User: The target is an endonuclease domain-containing protein from Cyanobacteriota.

Target sequence: MTDLDLSLLSGRNRRIPEILLQRARELRLRQTTAECILWECLRSRRLHGFKFRRQHNIGRFIADFYCHEAKLVIELDGLVHKRQPEKDAERDAWMQACGLKVLRFENRRVFDDIEEVLEDIGRCLPG

Starting nanobody binder, numbered sequentially like the target: DVQLQASGGGSVQAGGSLRLSCVASQNISDAQFIGWYRQVPGSQRERVALILLDLLIYAGSVEGRFTISRDNAKNSIYLQMNNLKPEDSAVYYCRAFKGYFYWGQGTQVTVSS

A model of the two together, with the target as the first chain:
């Protein structure tokens, strides 16, 4: 159900099957939970003693997570936002030109592969 | 820093039950996740069950048969394994993440048909 468009709930479809509405809620909750889960793993210097910040301004962009010591940006991509690869590529190129490393993970990997996600992040940290 | 000791393995006939235990050397109530993994010789370790914060995540092959739990007062993690099948035979390992990853020593589970 990657095509589910929540704008259909705005009155243009007077009746939406309950199963589709439940799936829309589940997808939204899973995306929010993924960000919260990863933050709980990173906050308070929990990953290798490094300080991460959440929702950090970098120029005109906001990074989902940022570690200044490592110049590392972490981005979680939800299903809704995955459809703009050209804008993501321009954002990543600008950040790389500024000397930042960018790691990008799909939200589902936080649930399916959290071990590898944390290992990948750890490999980008100094030391 | 964190030491994990797994126990409770053994031999059972198909359809039987076992309860694995993993005791931590220090308080793990604040661990970001804890889980059970298993390995058959010649294969990579696979995730069996995970407590990720308050979420319980199971491999499809064990869902409905296995239950992961924790008892923070005893610094312990459990895996209740019901309706065991021969394909569940493996060495079972516990793992915790508390700033770093820690593995327990394995405990053998053997299920005979």
């Amino acid at each position: 159900m990657t095509d589910l468009d929540l704008s259909l709930l705005s009155g243009r479809n007077r009746r939406i099957p309950e199963i589709l509405l439940q799936r829309a809620r589940e997808l939204r909750l899973r995306q929010t939970t993924a960000e919260c889960i990863l933050w709980e793993c990173l906050r308070s210097r929990r990953l290798h003693g490094f300080k991460f910040r959440r929702q950090h301004n970098i120029g005109r962009f906001i990074a989902d997570f940022y570690c200044h010591e490592a110049k590392l940006v972490i981005e979680l991509d939800g299903l809704v936002h995955k459809r703009q690869p050209e804008k993501d590529a321009e954002r990543d190129a600008w950040m790389q030109a500024c000397g930042l490393k960018v790691l990008r993970f799909e939200n589902r990997r936080v649930f399916d592969d959290i071990e590898e996600v944390l290992e990948d992040i750890g490999r980008c940290l100094p030391g | 820093d964190v030491q994990l000791q797994a126990s409770g393995g053994g031999s059972v006939q198909a359809g039987g039950s076992l309860r694995l235990s993993c005791v931590a050397s220090q308080n793990i109530s604040d661990a970001q996740f804890i889980g059970w993994y298993r390995q058959v010789p010649g294969s990579q370790r696979e995730r069996v069950a995970l407590i990720l914060l308050d979420l319980l995540i199971y491999a499809g092959s064990v869902e409905g048969r296995f239950t992961i739990s924790r008892d923070n007062a005893k610094n312990s993690i459990y895996l209740q394994m019901n309706n065991l099948k021969p394909e569940d035979s493996a060495v079972y390992y516990c793992r915790a993440f508390k700033g770093y990853f820690y593995w327990g020593q394995g405990t053998q589970v053997t299920v005979s048909s």

All structures and binding outcomes here are predictions, with no experimental measurement behind them.

What consequence does serine in place of the binder's Tyr100 have for binding? That CDR3 tyrosine rests against the target's His48.

Expert: Predicted binding becomes weaker, so the starting design remains the current lead. The variant has no reliable pose. Serine is probably too small to cover the histidine as an aromatic ring can.

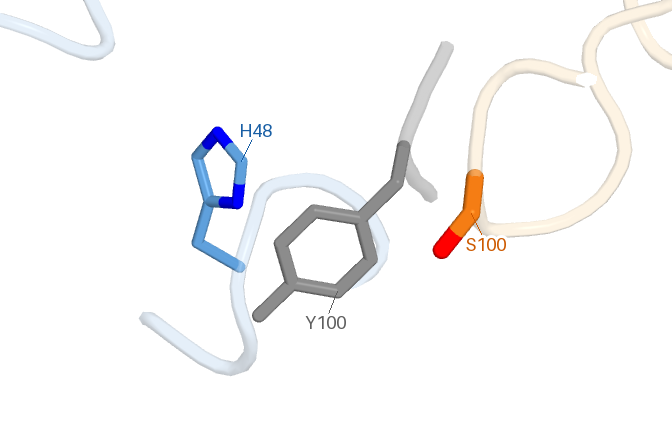
Serine in place of Tyr100 near the target's His48, with the old side chain gray, the new one orange and target residues blue. These views use one predicted model apiece and draw its polar contacts as dashes; a bond that most other predictions lack is treated as absent in the text.

User: Does a design with arginine in place of Gly99 and leucine in place of Phe101 gain or lose affinity? In CDR3, Gly99 grazes the target's Arg46, Leu47 and His48, while Phe101 packs against its Glu115, Leu118 and Glu119.

Expert: It loses predicted affinity and is set aside. No dependable pose emerges. Arginine might be repelled by the target's Arg46, or leucine might cover the helix less well; their effects cannot be separated.

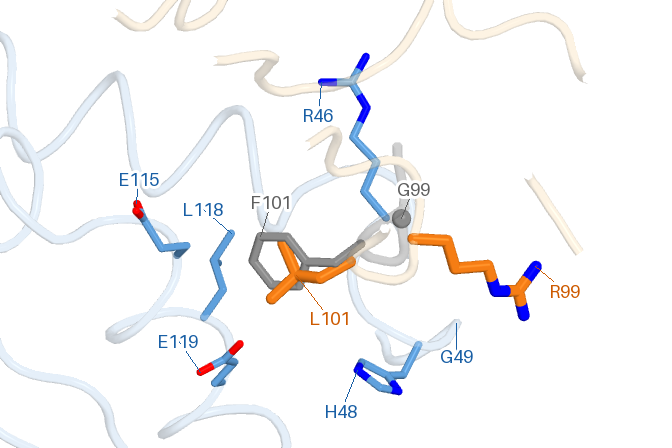
Arginine in place of Gly99 and leucine in place of Phe101, with the target's Arg46, His48, Glu115, Leu118 and Glu119.

User: Gain, loss or no change from arginine in place of Gln32 and glutamine in place of Gly99? Gln32, in CDR1, touches the target's Cys41, and Gly99 skims its loop around Leu47.

Expert: A predicted gain, making this the current lead. Arg32 forms a salt bridge with the target's Glu40 and packs against Arg46, although it sits near the like charges of Arg43 and Arg46. Gln99 also leans on Arg46, and its backbone hydrogen-bonds to the backbone of the target's Arg46 and His48. Either substitution, or both, could explain the gain.

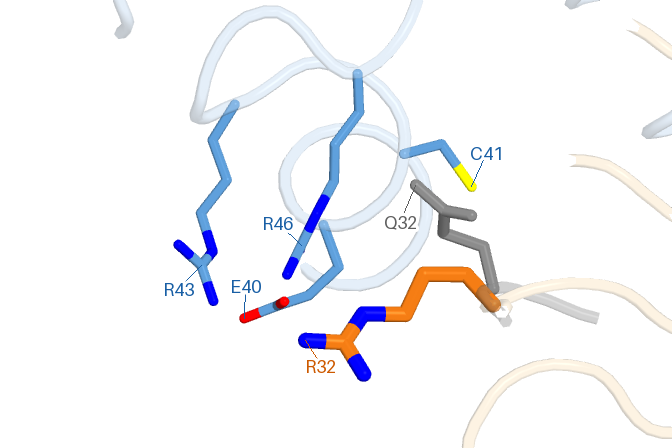
Arginine in place of Gln32, with the target's Glu40, Cys41, Arg43 and Arg46.

User: With lysine in place of Ile57, how does the binder compare with the current lead? This CDR2 isoleucine only brushes the target's Phe111.

Expert: It is predicted to bind better and becomes the current lead. Lys57 hydrogen-bonds to the backbone of the target's Phe111 and forms a salt bridge with Asp112. A long, positive side chain seems to suit this acidic spot, even though the binder's Tyr37 stops packing against the target's Glu115.

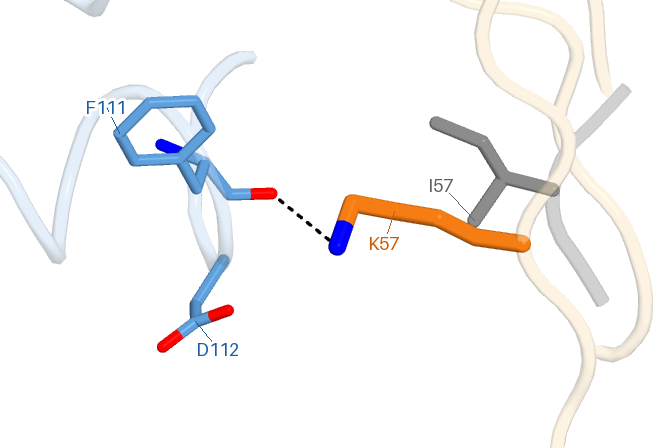
Lysine in place of Ile57, with the target's Phe111 and Asp112.

User: Do arginines in place of Phe33 and Phe101 raise, lower or preserve binding? Phe33, in CDR1, lies against the target's Ile114 and Glu115, and Phe101 against its Glu115, Leu118 and Glu119.

Expert: They lower predicted binding sharply, so neither is kept. The design cannot be placed with confidence. Despite the nearby glutamates, charged groups may be poor cover for the target's Ile114 and Leu118, though neither substitution can be blamed individually.

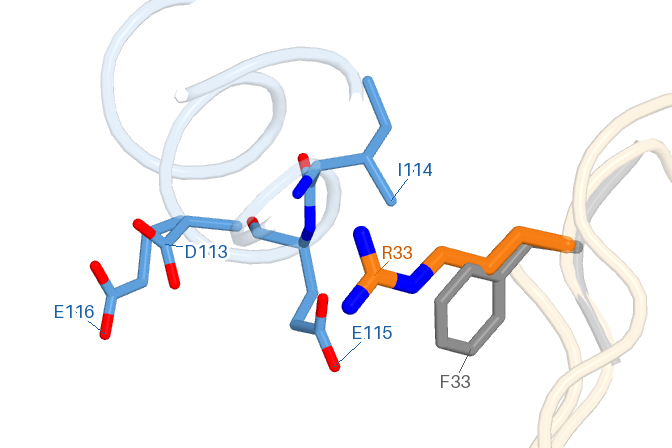
Arginine in place of Phe33, overlaid on the earlier pose, with the target's Asp113, Ile114, Glu115 and Glu116.

User: Does glycine in place of Gln99 strengthen binding? The glutamine packs against the target's Arg46 and makes backbone hydrogen bonds with Arg46 and His48.

Expert: No, predicted binding gets weaker, and Gln99 stays. Glycine keeps the backbone hydrogen bonds but loses the packing against Arg46. This suggests that the glutamine contributes in its own right, through that contact or by making the loop less flexible.

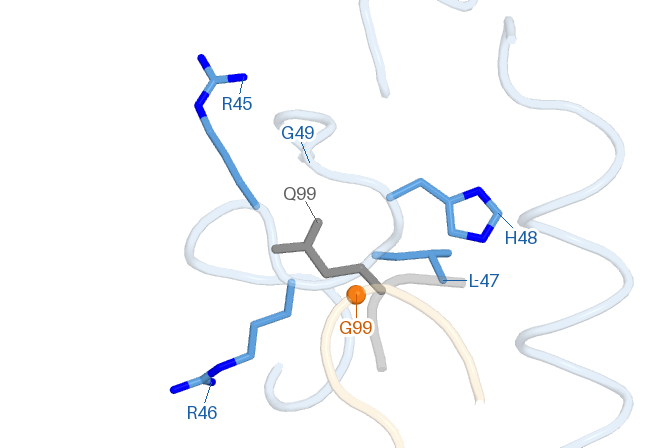
Glycine in place of Gln99, with the target's loop from Arg45 to Gly49.

User: What does valine in place of Phe33 do to binding? The ring there contacts the target's Ile114 and Glu115.

Expert: Predicted binding becomes much stronger, and this design is now the current lead. Val33 keeps the contact with Ile114, while the binder's Arg47 and Leu50 now pack against the target's Glu115. A smaller hydrophobic side chain probably relieves crowding and lets its neighbors settle against the helix.

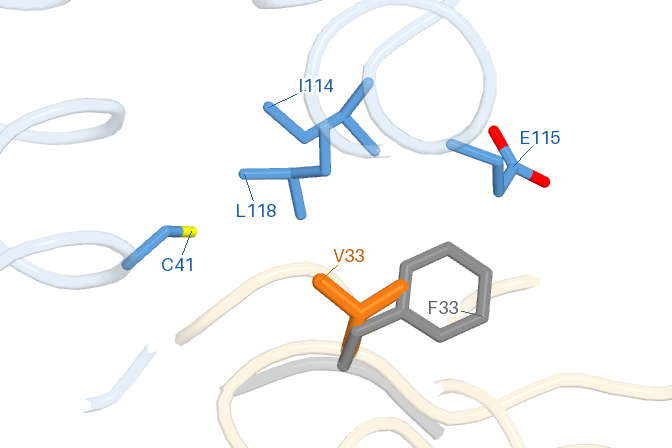
Valine in place of Phe33, with the target's Cys41, Ile114, Glu115 and Leu118.

User: Does methionine in place of Leu55 gain or lose affinity? This CDR2 leucine sits against the target's Phe111.

Expert: Neither; predicted affinity is about the same, and the current lead keeps leucine. Met55 touches the target's Ile37 instead, and the binder's Lys57 loses its salt bridge with Asp112. One hydrophobic contact apparently stands in for another, and that salt bridge seems dispensable in this design.

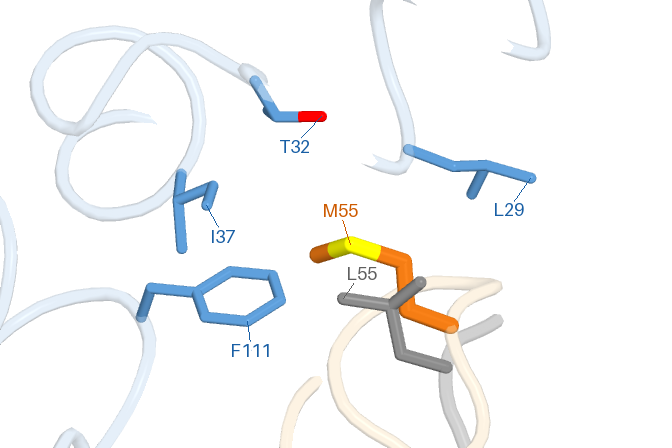
Methionine in place of Leu55, with the target's Leu29, Thr32, Ile37 and Phe111.

User: Gain, loss or no change from glycine in place of Leu52 and phenylalanine in place of Tyr100? Leu52, in CDR2, packs against the target's Ile37 and Ile114, and Tyr100 against its His48.

Expert: A large predicted loss, so both are dropped. There is no trustworthy pose to inspect. Glycine would leave a gap beside the isoleucines, a plausible cause, but losing the tyrosine's hydroxyl could also matter.

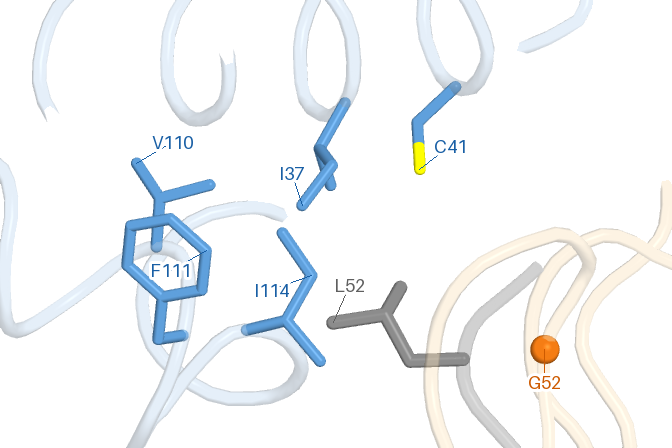
Glycine in place of Leu52, overlaid on the earlier pose, with the target's Ile37, Cys41, Phe111 and Ile114.

User: How does the binder compare after phenylalanine in place of Leu52 and asparagine in place of Arg95? Leu52 meets the target's Ile37 and Ile114, and Arg95, in CDR3, forms a salt bridge with its Glu119.

Expert: It is predicted to bind far worse than the current lead, which stands. Phe52 touches both isoleucines and the target's Cys41, but Asn95 makes no lasting contact, and the binder's Leu50 comes away from Glu115. The missing salt bridge, the bulkier ring or both may be responsible.

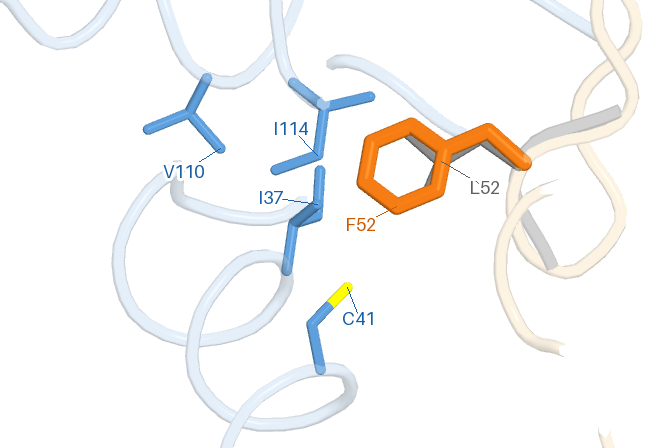
Phenylalanine in place of Leu52, with the earlier binder overlaid on the new pose and the target's Ile37, Cys41, Val110 and Ile114.

User: Does asparagine in place of Leu50 raise, lower or preserve binding? This CDR2 leucine rests on the target's Glu115.

Expert: It roughly preserves predicted binding, and Leu50 is retained. Asn50 hydrogen-bonds to Glu115, and the binder's Val33 gains packing there. Meanwhile its Tyr37 loses a hydrogen bond to that glutamate, Arg47 stops packing against it, and Lys57 loses its hydrogen bond to the target's Phe111. The gains and losses seem to cancel.

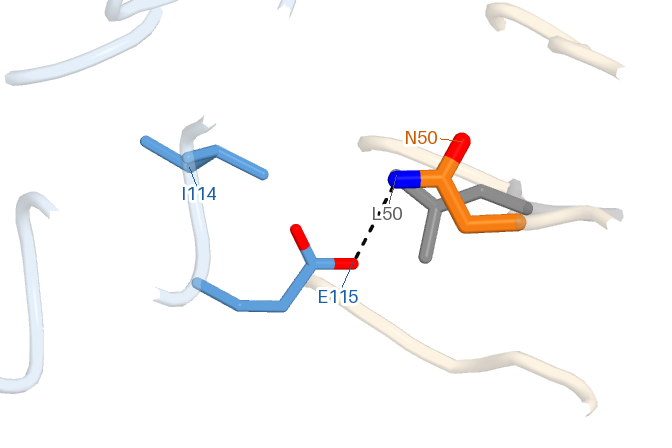
Asparagine in place of Leu50, with the target's Ile114 and Glu115.

User: Does tyrosine in place of Phe101 strengthen binding? The phenylalanine lies across the target's Glu115, Leu118 and Glu119.

Expert: No, predicted binding gets much weaker, so Phe101 stays. Tyr101 keeps only the Glu119 contact, and the binder's Phe97 gives up the target's Leu47 and picks up Glu115. The added hydroxyl probably fits poorly here, shifting the ring off Leu118 and disturbing its neighbor.

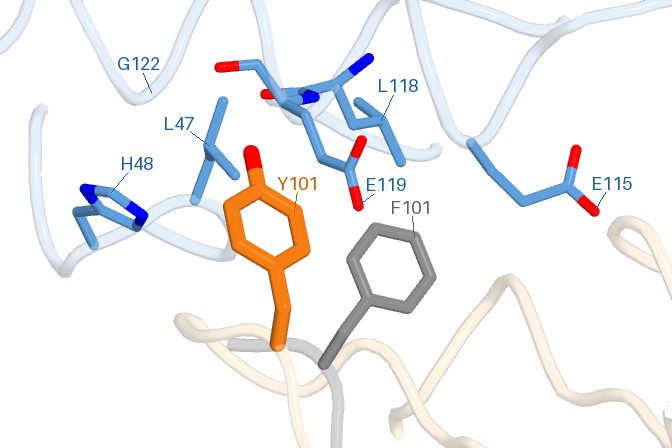
Tyrosine in place of Phe101, with the target's Leu47, His48, Glu115, Leu118 and Glu119.

User: What is the effect of proline in place of Arg32? The arginine forms a salt bridge with the target's Glu40 and packs against Cys41 and Arg46.

Expert: Predicted binding becomes weaker, and the current lead is unchanged. Pro32 touches only Cys41. Around the target's Glu115, the binder's Val33 and Tyr37 gain packing and Arg95 gains a salt bridge, while Arg47 loses packing. Arginine's reach to Glu40 and Arg46 seems worth the nearby positive charges, though proline may also constrain the loop.

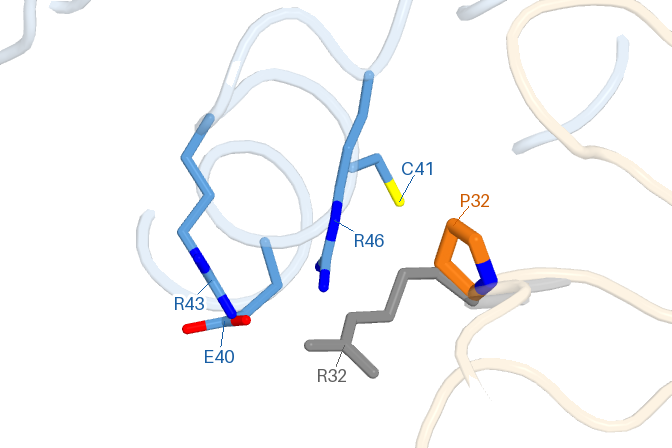
Proline in place of Arg32, with the target's Glu40, Cys41, Arg43 and Arg46.

User: Is affinity gained or lost with glutamine in place of Arg95, the salt-bridge partner of the target's Glu119?

Expert: Predicted affinity is lost, so Arg95 remains. Gln95 merely grazes the target's Glu115, and the binder's Arg47 no longer packs there. Like asparagine earlier, glutamine is shorter and neutral, which suggests that this acidic helix favors a long, positive side chain here.

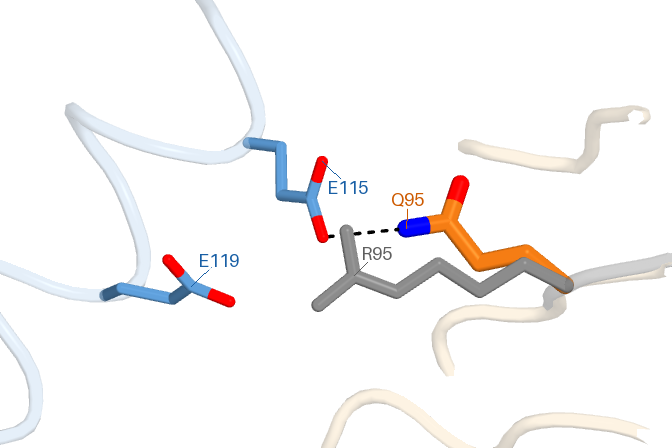
Glutamine in place of Arg95, with the target's Glu115 and Glu119.

User: Gain, loss or no change from phenylalanine in place of Leu53? This CDR2 leucine touches the target's Ile37 and Glu40.

Expert: A predicted loss, and the substitution is not kept. Phe53 holds on to Glu40 but not Ile37, and the binder's Arg32 stops packing against the target's Cys41 and Arg46. The broad, rigid ring probably fits this spot less well and nudges the arginine aside.

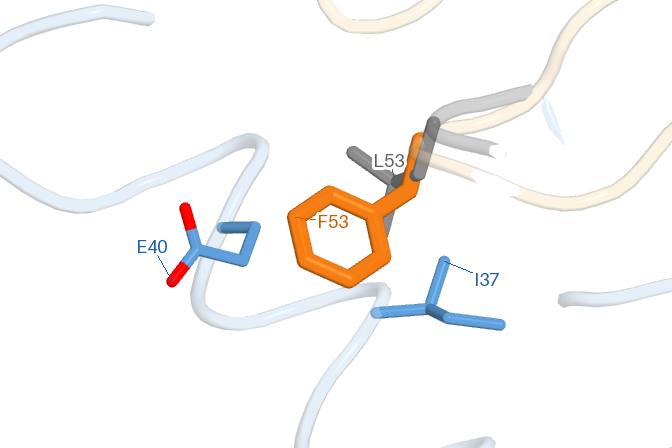
Phenylalanine in place of Leu53, with the target's Ile37 and Glu40.

User: How does binding compare with glycine in place of Arg32 and lysine in place of Tyr100? Arg32 engages the target's Glu40, Cys41 and Arg46, and Tyr100 its His48.

Expert: It is predicted to be far worse, and the current lead holds. Gly32 has no stable contact, and Lys100 scarcely reaches His48. The binder's Arg47 and Leu50 lose packing against the target's Glu115, and Lys57 loses its hydrogen bond to Phe111. New hydrogen bonds from Gln99 to the backbone of the target's Arg45 and Gly49, and an Arg95 salt bridge to Glu115, apparently cannot compensate. Either substitution could contribute.

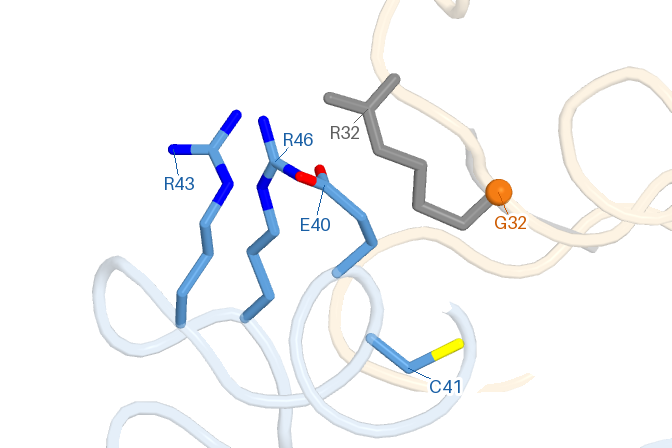
Glycine in place of Arg32, with the target's Glu40, Cys41, Arg43 and Arg46.

User: Does glutamine in place of Leu52 raise, lower or preserve binding? The leucine nestles against the target's Ile37 and Ile114.

Expert: It lowers predicted binding greatly, so Leu52 stays. Gln52 still touches both isoleucines and adds hydrogen bonds to the backbone of the target's Val110 and Phe111. The binder's Val33, Tyr37 and Arg95 gain contacts with Glu115, while Arg47 loses packing there and Arg32 leaves Cys41. The contacts alone do not explain the drop; burying a polar amide on a hydrophobic patch may cost more than its hydrogen bonds return.

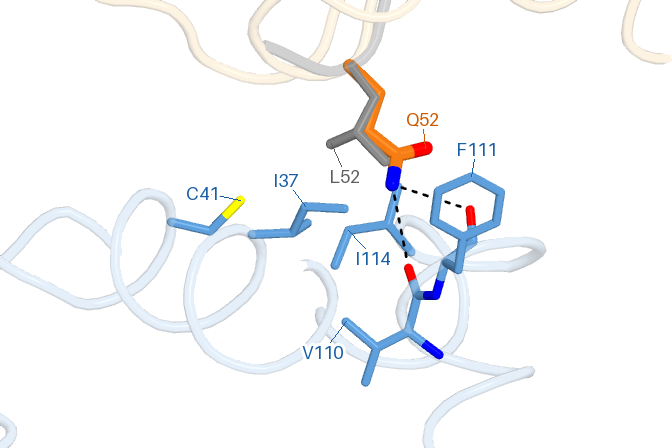
Glutamine in place of Leu52, with the target's Ile37, Cys41, Val110, Phe111 and Ile114.

User: Which design is best overall, and what does this target want from a binder?

Expert: The best carries Arg32, Val33, Lys57 and Gln99. It has a confidently modelled interface and is predicted to bind far better than the starting design.

Its sequence is: DVQLQASGGGSVQAGGSLRLSCVASQNISDARVIGWYRQVPGSQRERVALILLDLLKYAGSVEGRFTISRDNAKNSIYLQMNNLKPEDSAVYYCRAFKQYFYWGQGTQVTVSS

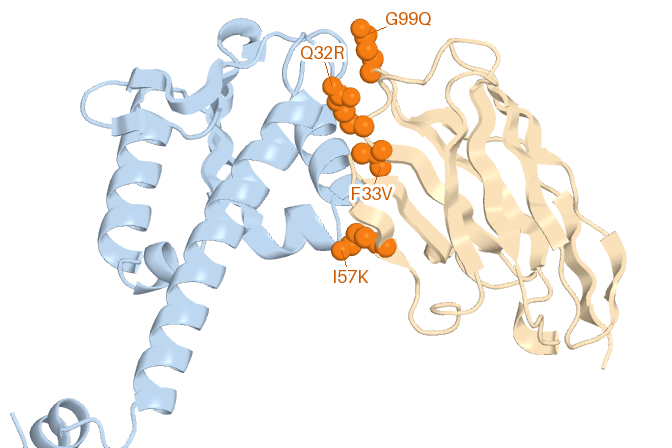
The whole final complex, with the target pale blue, the binder pale orange and side chains that differ from the start as orange spheres.

The predictions favor closely fitting hydrophobic side chains on the target's helices: compact Val33 on Ile114, Leu52 on Ile37 and Ile114, Leu53 on Ile37, and Phe101 on Leu118. They also favor long, positive side chains facing acidic residues, with the binder's Arg32 at Glu40, Lys57 at Asp112 and Arg95 at Glu119. Along the target's loop, Gln99 suits Arg46 and Tyr100 suits His48.

The binder's framework residues Tyr37 and Arg47 hold the target's Glu115, and Phe97 covers its Leu47 and Leu118, though none of these is varied. Binder position 50 tolerates asparagine, and 55 methionine.

The predictions argue against aromatic bulk at binder positions 33 and 53, a polar amide at 52, a hydroxyl on the ring at 101, and trading the side chains at 32, 95, 99 or 100 for shorter ones.